# Substitutions in a minibinder against TonB

The target was the energy transducer TonB from Segatella copri.

Target sequence: MIAIIGITIVLMFKPQSVSQPHVLKTIAVLPEGGQMPIFNGNGDINDFLRWVMTNIQYPKGLEDKPARVVINFTVQKDGTLGLFKVLEAPKEKAYEQTVIELLKRSPHWKPARLSDGEEVNMEFTLPVFFTPEVRKK

Starting binder sequence: NNLVAEYNERFNKLYDPYMELYEAKDPEEFEKAVEKLKEFAEENPEYAEFIEIIDEYEDDPDKQFEELAEAMKEKMEEMQEELEEKLEAQ

The predicted pose of the binder on its target:
Amino acid sequence: MIAIIGITIVLMFKPQSVSQPHVLKTIAVLPEGGQMPIFNGNGDINDFLRWVMTNIQYPKGLEDKPARVVINFTVQKDGTLGLFKVLEAPKEKAYEQTVIELLKRSPHWKPARLSDGEEVNMEFTLPVFFTPEVRKK
Amino acid sequence: NNLVAEYNERFNKLYDPYMELYEAKDPEEFEKAVEKLKEFAEENPEYAEFIEIIDEYEDDPDKQFEELAEAMKEKMEEMQEELEEKLEAQ
């Protein structure tokens, strides 16, 4: 594995038919009785992290340099990942592009649900650390 | 707050000096990056092995880089394995 990943979760509620979303900046917390989004049929966030680790690829021509990419993304009500924001990335755009392109290929999600059954968007922050191979002995 | 956030913080603190070693464009920048890493390791006992590597290979910058990069990568891999084990235990 050449990438090492940690997640800080930021929850944003977007009330139905409301034009101004609320932003929660720390740890994703659903109100009591809600359900976290479900990855790939029956997976949790740890299963998603393993999927990222298994599928992330170094951008071509940049394999000799470490890089940190921090992407904020949304598990959307339609079950796709979207609304990508680059919070941190190196000058070489290919690093952030490879992360975003992978996230766009995510398996389908069941979206987060409030206690009344309402499906909601939910934001996550994903740091990705590219770690090159050291010269072979 | 949560286990992932704790490990992410530890990882970032080590990853920054790791990136600086690779980003050095010439011997002077490399020496500065190594000096900063040594100061970091002096303040963080879990990384004391980096001080030993720095001192052992002080006269061989290419070997010093190789040994530091390998040791730092191994430490970061250990951190990730620890996190994965702790998450599975939940």
């Amino acid at each position: 594995m050449i990438a090492i990943i940690g997640i800080t979760i930021v929850l944003m509620f977007k009330p139905q038919s409301v034009s101004q979303p609320h932003v929660l900046k720390t740890i994703a917390v659903l109100p009591e009785g809600g359900q976290m989004p479900i990855f790939n049929g029956n997976g949790d966030i740890n299963d998603f992290l393993r999927w990222v680790m298994t599928n992330i690829q170094y951008p071509k021509g940049l394999e000799d340099k470490p890089a940190r990419v921090v992407i904020n993304f949304t598990v959307q009500k339609d079950g796709t990942l979207g609304l990508f924001k680059v919070l941190e990335a190196p000058k070489e755009k290919a690093y952030e592009q490879t992360v975003i392109e992978l996230l766009k290929r995510s398996p389908h999600w069941k979206p987060a649900r409030l206690s009344d059954g309402e499906e909601v968007n939910m934001e996550f922050t994903l740091p990705v650390f590219f770690t090159p191979e050291v010269r072979k002995k | 707050n949560n286990l992932v956030a704790e490990y992410n913080e530890r990882f970032n603190k080590l990853y920054d000096p790791y990136m600086e070693l690779y980003e050095a464009k010439d011997p002077e920048e490399f020496e500065k990056a190594v000096e900063k890493l040594k100061e970091f390791a002096e303040e963080n006992p879990e990384y004391a092995e980096f001080i030993e590597i720095i001192d052992e290979y002080e006269d061989d910058p290419d070997k010093q880089f190789e040994e530091l990069a390998e040791a730092m990568k191994e430490k970061m891999e250990e951190m990730q394995e620890e996190l994965e084990e702790k998450l599975e235990a939940q």

None of these binders was made or assayed, so every structure and every effect on binding is a prediction.

## Step 1: K73F

We began with K73F, in the binder's fourth helix, and the calculation strongly disfavored it. The lysine had rested against target T131, hydrogen-bonded to the backbone of P132 and formed a salt bridge with E133. Phenylalanine can make neither polar interaction, which may be why the variant could not be placed reliably. The starting design remained our template, the best design so far.

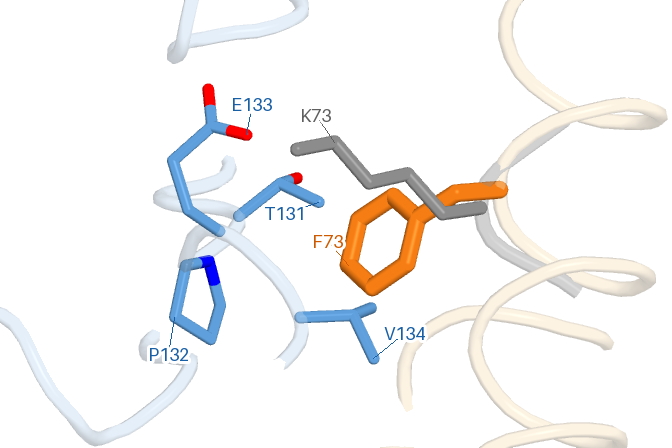
K73F laid onto the earlier pose, with the old side chain gray, the new one orange and target T131, P132, E133 and V134 blue. The close-ups each come from a single predicted structure, whose polar contacts are dashed; the description keeps to bonds found in a majority of the models.

## Step 2: A69M and L87Q

A69M and L87Q came together, both in helix 4, and were strongly disfavored. Binder A69 had sat against target V134, while L87 only grazed target N46. The variant had no dependable binding mode. Methionine may have been too bulky for the alanine's place, but we could not separate the substitutions, and neither was kept.

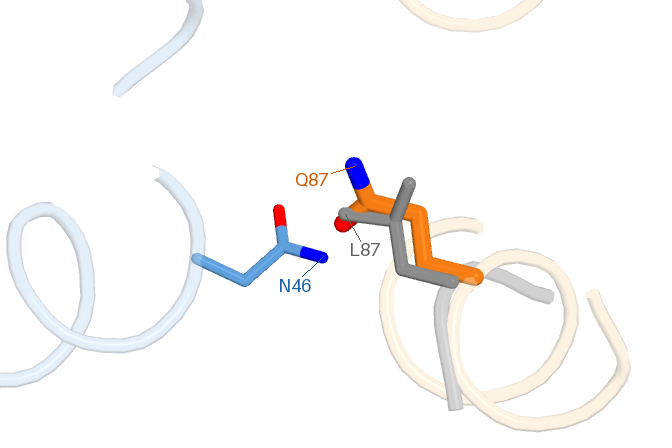
L87Q laid onto the earlier pose, beside target N46.

## Step 3: E84F

The calculation favored E84F, also in helix 4. The glutamate had hardly reached target M53. With phenylalanine, the binder shifted and the ring settled against L49, R50 and M53 on a target helix. Leucine, methionine and the aliphatic stem of arginine offer a greasy surface, which plausibly suited the ring. This became the template.

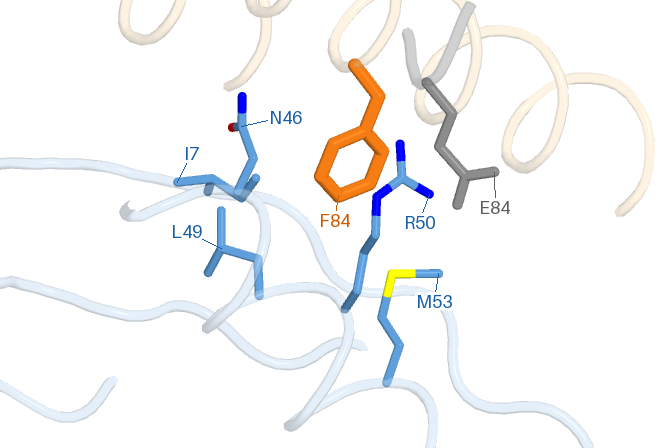
E84F with target I7, N46, L49, R50 and M53.

## Step 4: Y22L

Over in helix 1, Y22L was disfavored. Leucine still met target P66 and P132, as tyrosine had, but binder Y15 and Y18 lost touch with P66. New contacts, from binder F65 to target V134 and binder K73 to target I4, apparently did not compensate. Prolines often stack well against aromatic rings, so leucine may have been a poorer partner. We kept tyrosine.

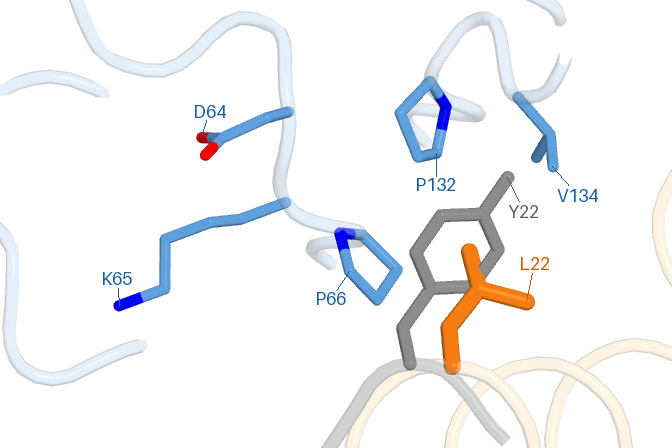
Y22L with target D64, K65, P66, P132 and V134.

## Step 5: D16Q

D16Q, in the same helix, was disfavored by the calculation. The aspartate had formed a salt bridge with target R68, which the neutral glutamine merely brushed. Binder N12 also lost its hydrogen bond to R68, and binder Y15 its packing with P66 and R68. The negative charge probably held the arginine where its other partners could reach it, and D16 stayed.

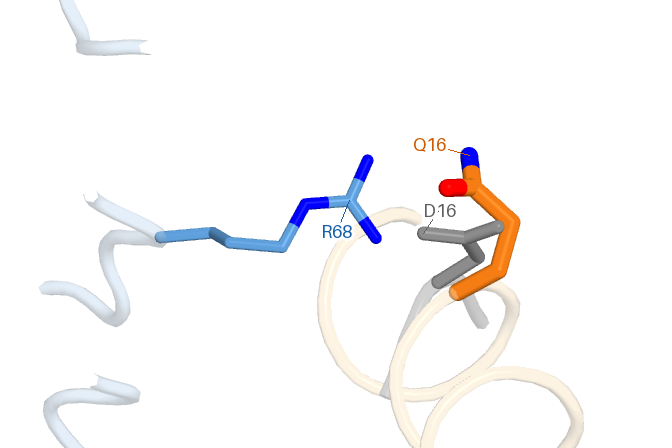
D16Q beside target R68.

## Step 6: V4Y and Y15Q

Next came V4Y with Y15Q, both in helix 1, a pair the calculation favored. Binder V4 had touched target I7; tyrosine kept that contact, reached I27 and hydrogen-bonded to N46. Binder Y15 had lain across target P66, A67, R68 and F129, with hydrogen bonds to the backbone of A67 and F130. The smaller glutamine touched just R68 and F129, and hydrogen-bonded to R68.

The binder also moved, bringing its Y18, M19 and M76 onto target F129. Better burial of that ring may have helped, though neither substitution could take the credit alone. Both entered the template.

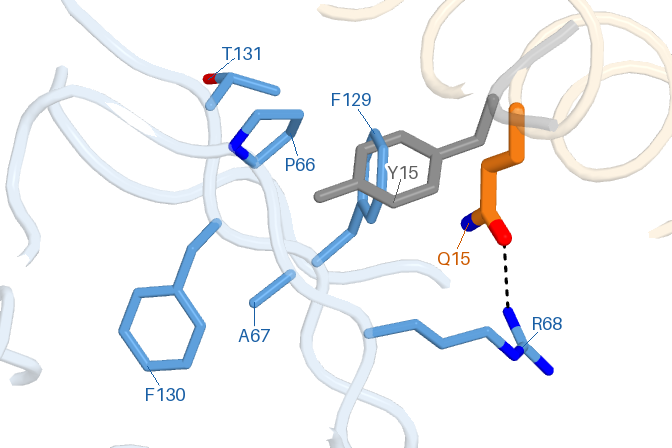
Y15Q with target P66, A67, R68, F129, F130 and T131.

## Step 7: E66N

With E66N, in helix 4, the calculation was indifferent. The glutamate had skimmed target V134 and R135, and asparagine rested against V134. The charge at this position seemed to contribute little, and the template was unchanged.

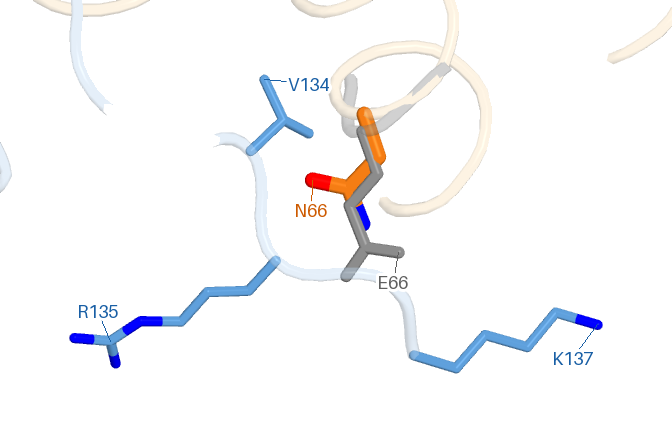
E66N with target V134, R135 and K137.

## Step 8: Y4Q and F84E

Combining Y4Q with the reversal F84E was neither favored nor disfavored. Binder Q4 touched target L11 in place of the tyrosine's I7, I27 and N46. Binder E84 gave up the ring's packing on the target helix and scarcely reached M53. As the pose shifted, binder F11 lost target I4 and F129, and binder Q15 lost its packing with R68.

These losses did not explain the even outcome, which cautions us against calling either aromatic residue indispensable. The template retained Y4 and F84.

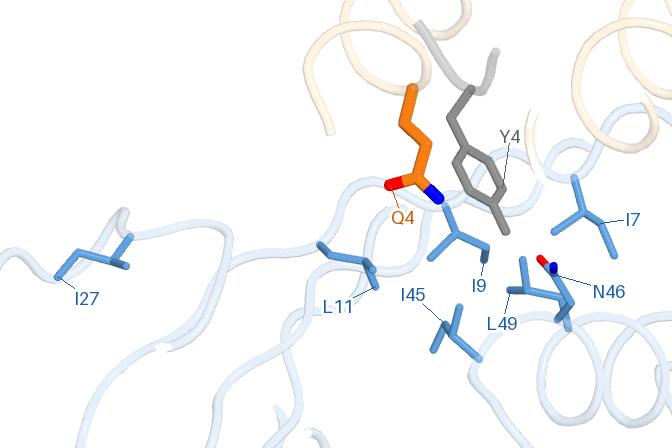
Y4Q with target I7, I9, L11, I27, I45, N46 and L49.

## Step 9: M76T

The calculation came down heavily against M76T, in helix 4. The methionine had lain against target I4 and F129, and with threonine no trustworthy pose emerged. A short, branched, partly polar side chain probably could not cover that hydrophobic surface. Methionine stayed.

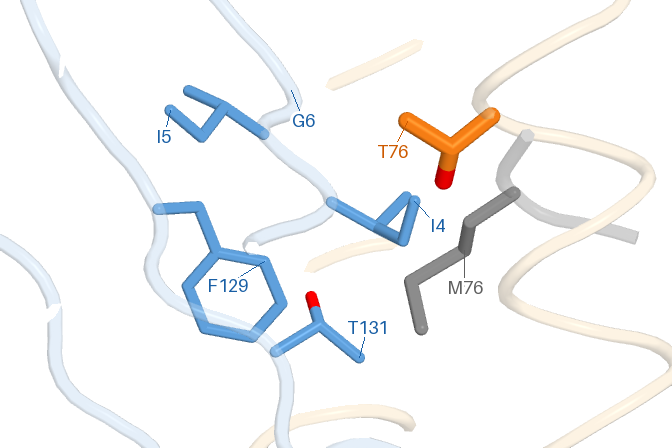
M76T with target I4, I5, G6, F129 and T131.

## Step 10: Q80I

One helical turn along, Q80I made no real difference to the calculation. Glutamine had touched target I4 and M53 and hydrogen-bonded to the backbone of I5, whereas isoleucine lay against G6 and M53. Binder Y4 lost packing with target I7, F11 with target I4, and Q15 with target R68. Hydrophobic contact may have offset these losses, but we kept glutamine.

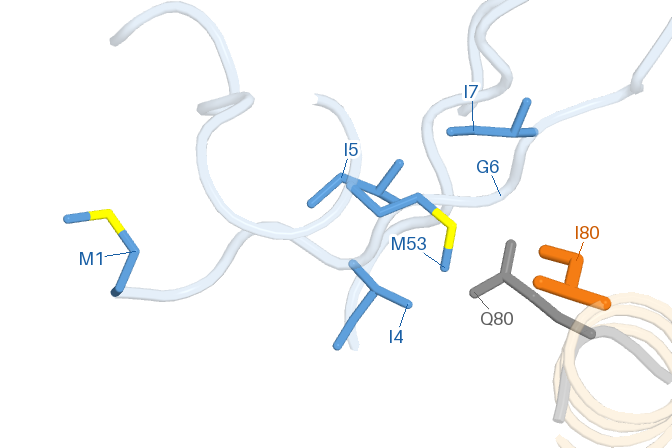
Q80I with target M1, I4, I5, G6, I7 and M53.

## Step 11: M76Q

M76Q was strongly disfavored. Methionine's contacts with target I4 and F129 gave way to a complex that could not be modelled with confidence. Glutamine has about the reach of methionine, so length alone was evidently not enough. Taken with threonine, this suggested a need for nonpolar character, and M76 remained.

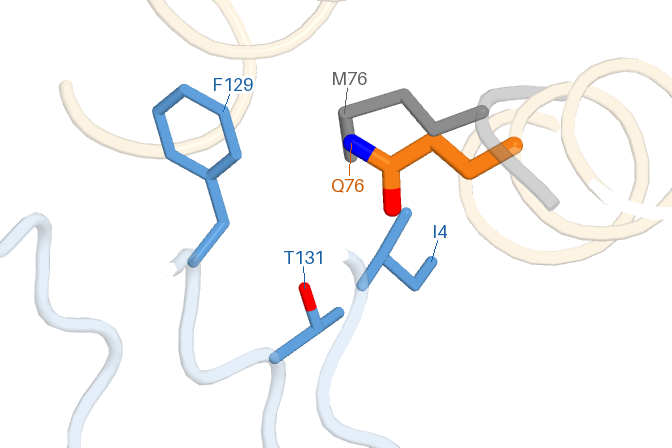
M76Q with target I4, F129 and T131.

## Step 12: K73E

Reversing a charge with K73E was strongly disfavored by the calculation. In this template, the lysine lay against target T131 and hydrogen-bonded to the backbone of T131 and P132. Glutamate instead formed a salt bridge with target R135, and binder Y18 lost T131.

Notice that a new salt bridge did not rescue the design. Neither glutamate nor phenylalanine can donate a side-chain hydrogen bond to backbone carbonyls, which could explain both results at this position. We kept lysine.

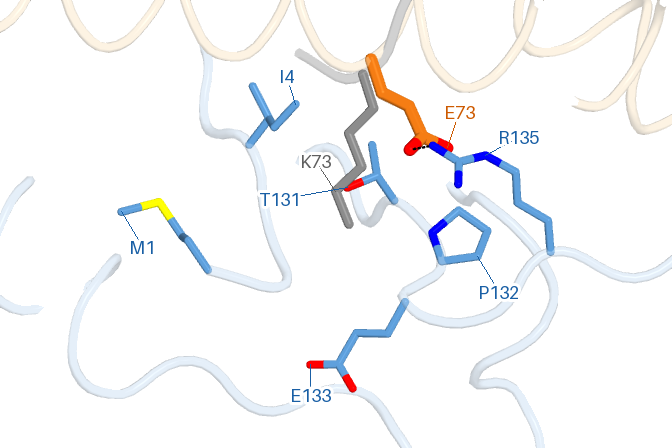
K73E with target M1, I4, T131, P132, E133 and R135.

## Step 13: E66F

The calculation disfavored E66F. The ring pressed against target V134 and R135, which glutamate had only skirted, so the contacts alone did not explain the result. Since asparagine had been tolerated, this peripheral position may prefer something polar or less bulky. E66 stayed.

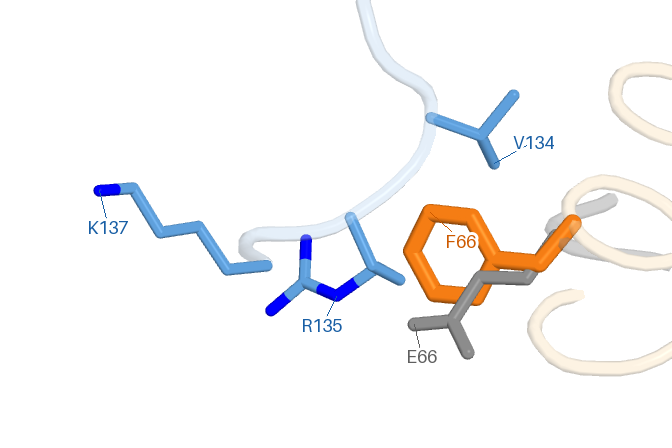
E66F with target V134, R135 and K137.

## Step 14: Q15I

Back in helix 1, Q15I came out level with the template. Isoleucine preserved the packing with target R68 and F129 but could not hydrogen-bond to the arginine. That bond therefore appeared dispensable, or replaceable by nonpolar contact. Glutamine was carried on.

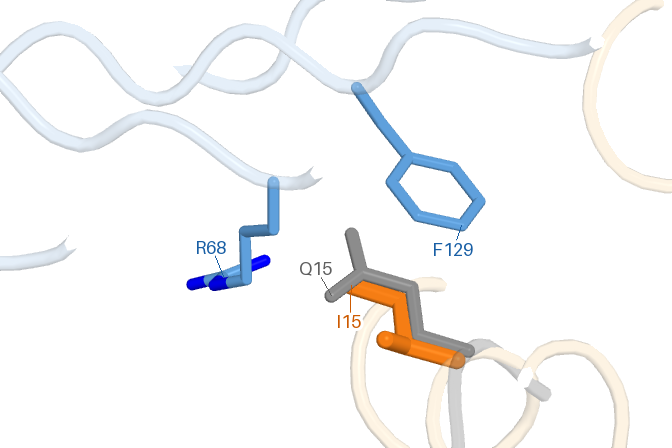
Q15I with target R68 and F129.

## Step 15: Y22F

Removing a hydroxyl with Y22F was favored by the calculation. Phenylalanine retained target P66 and P132 and added V134, although binder F11 lost F129 and binder Q15 lost its packing with R68. Together with the earlier leucine result, this suggested that the nonpolar patch suited a ring, preferably one without a polar tip. F22 joined the template.

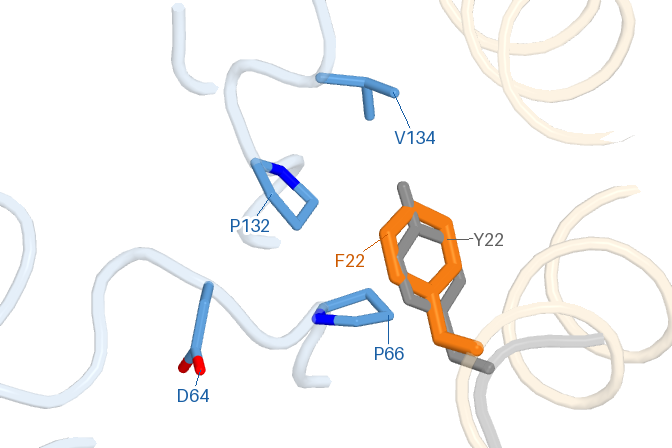
Y22F with target D64, P66, P132 and V134.

## Step 16: F22L and E88R

F22L, paired with E88R in helix 4, was strongly disfavored. Binder F22 had covered target P66, P132 and V134, and binder E88 had formed a salt bridge with target R50. The variant found no credible placement. Leucine had already fared poorly at position 22, and arginine at 88 might repel R50, but their shares of the damage were unknown. Neither was kept.

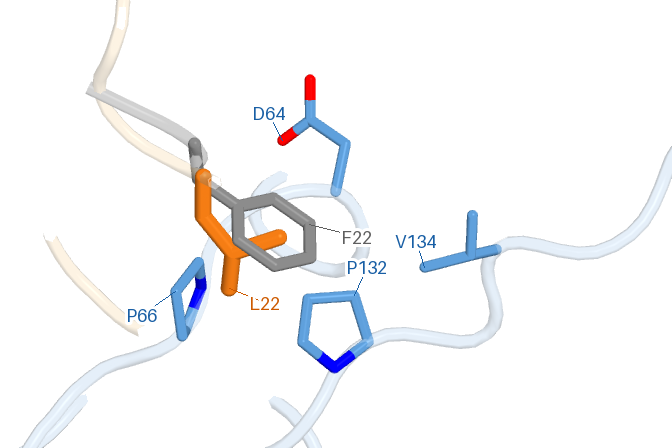
F22L laid onto the earlier pose, with target D64, P66, P132 and V134.

## Step 17: L87T

The calculation favored L87T, near the end of helix 4. Leucine had leaned against target N46, and threonine hydrogen-bonded to it, while binder Q80 lost contact with target I4. A small hydroxyl-bearing side chain plausibly matched the asparagine's amide better than a hydrocarbon did. Glutamine had appeared here only alongside A69M, so it told us little about polarity. T87 was adopted.

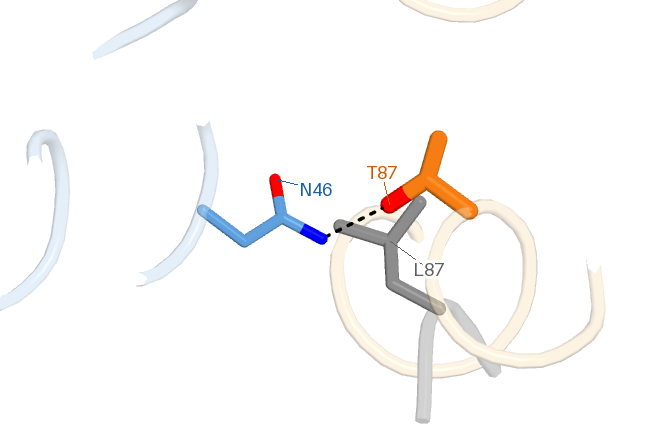
L87T beside target N46.

## The design with V4Y, Y15Q, Y22F, E84F and L87T

That last template was the best design overall. The calculation strongly favored it over the start and modelled its interface with confidence.

Final binder sequence: NNLYAEYNERFNKLQDPYMELFEAKDPEEFEKAVEKLKEFAEENPEYAEFIEIIDEYEDDPDKQFEELAEAMKEKMEEMQEELFEKTEAQ

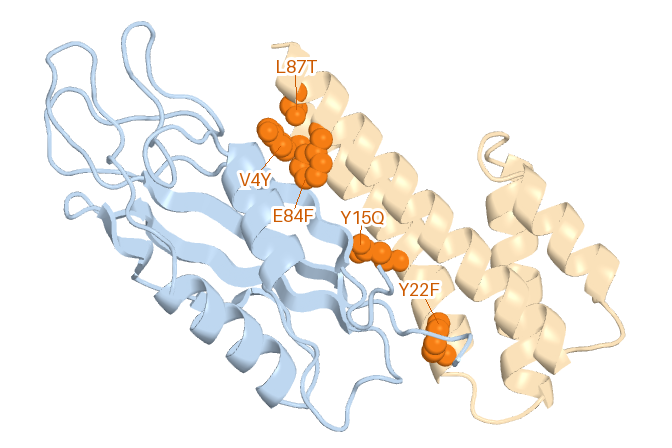
The whole final complex, with the target pale blue, the binder pale orange and side chains that differ from the start as orange spheres.

So what does this target want? The predictions favor an interface carried by helices 1 and 4, with nonpolar cover for target P66, F129 and P132. Binder Y18 and M19 supplied part of it in the final model. Position 22 did best as phenylalanine, and position 76 as methionine against F129.

Beside that patch, the predictions favor lysine at binder position 73, next to the target's T131 to E133 loop, and aspartate at 16, facing target R68. Along the target helix, they favor phenylalanine at 84 against L49, R50 and M53, though its loss was tolerated in combination with Y4Q, and threonine at 87 for a hydrogen bond to N46. Binder Y4 also bonded to N46, and E88 paired with R50, but neither was changed on its own.

There was latitude elsewhere, with glutamine or isoleucine at binder positions 15 and 80, and glutamate or asparagine at 66. The predictions argue against leucine at 22, polar residues at 76, phenylalanine at 66, and giving up the negative charge at 16 or the lysine at 73.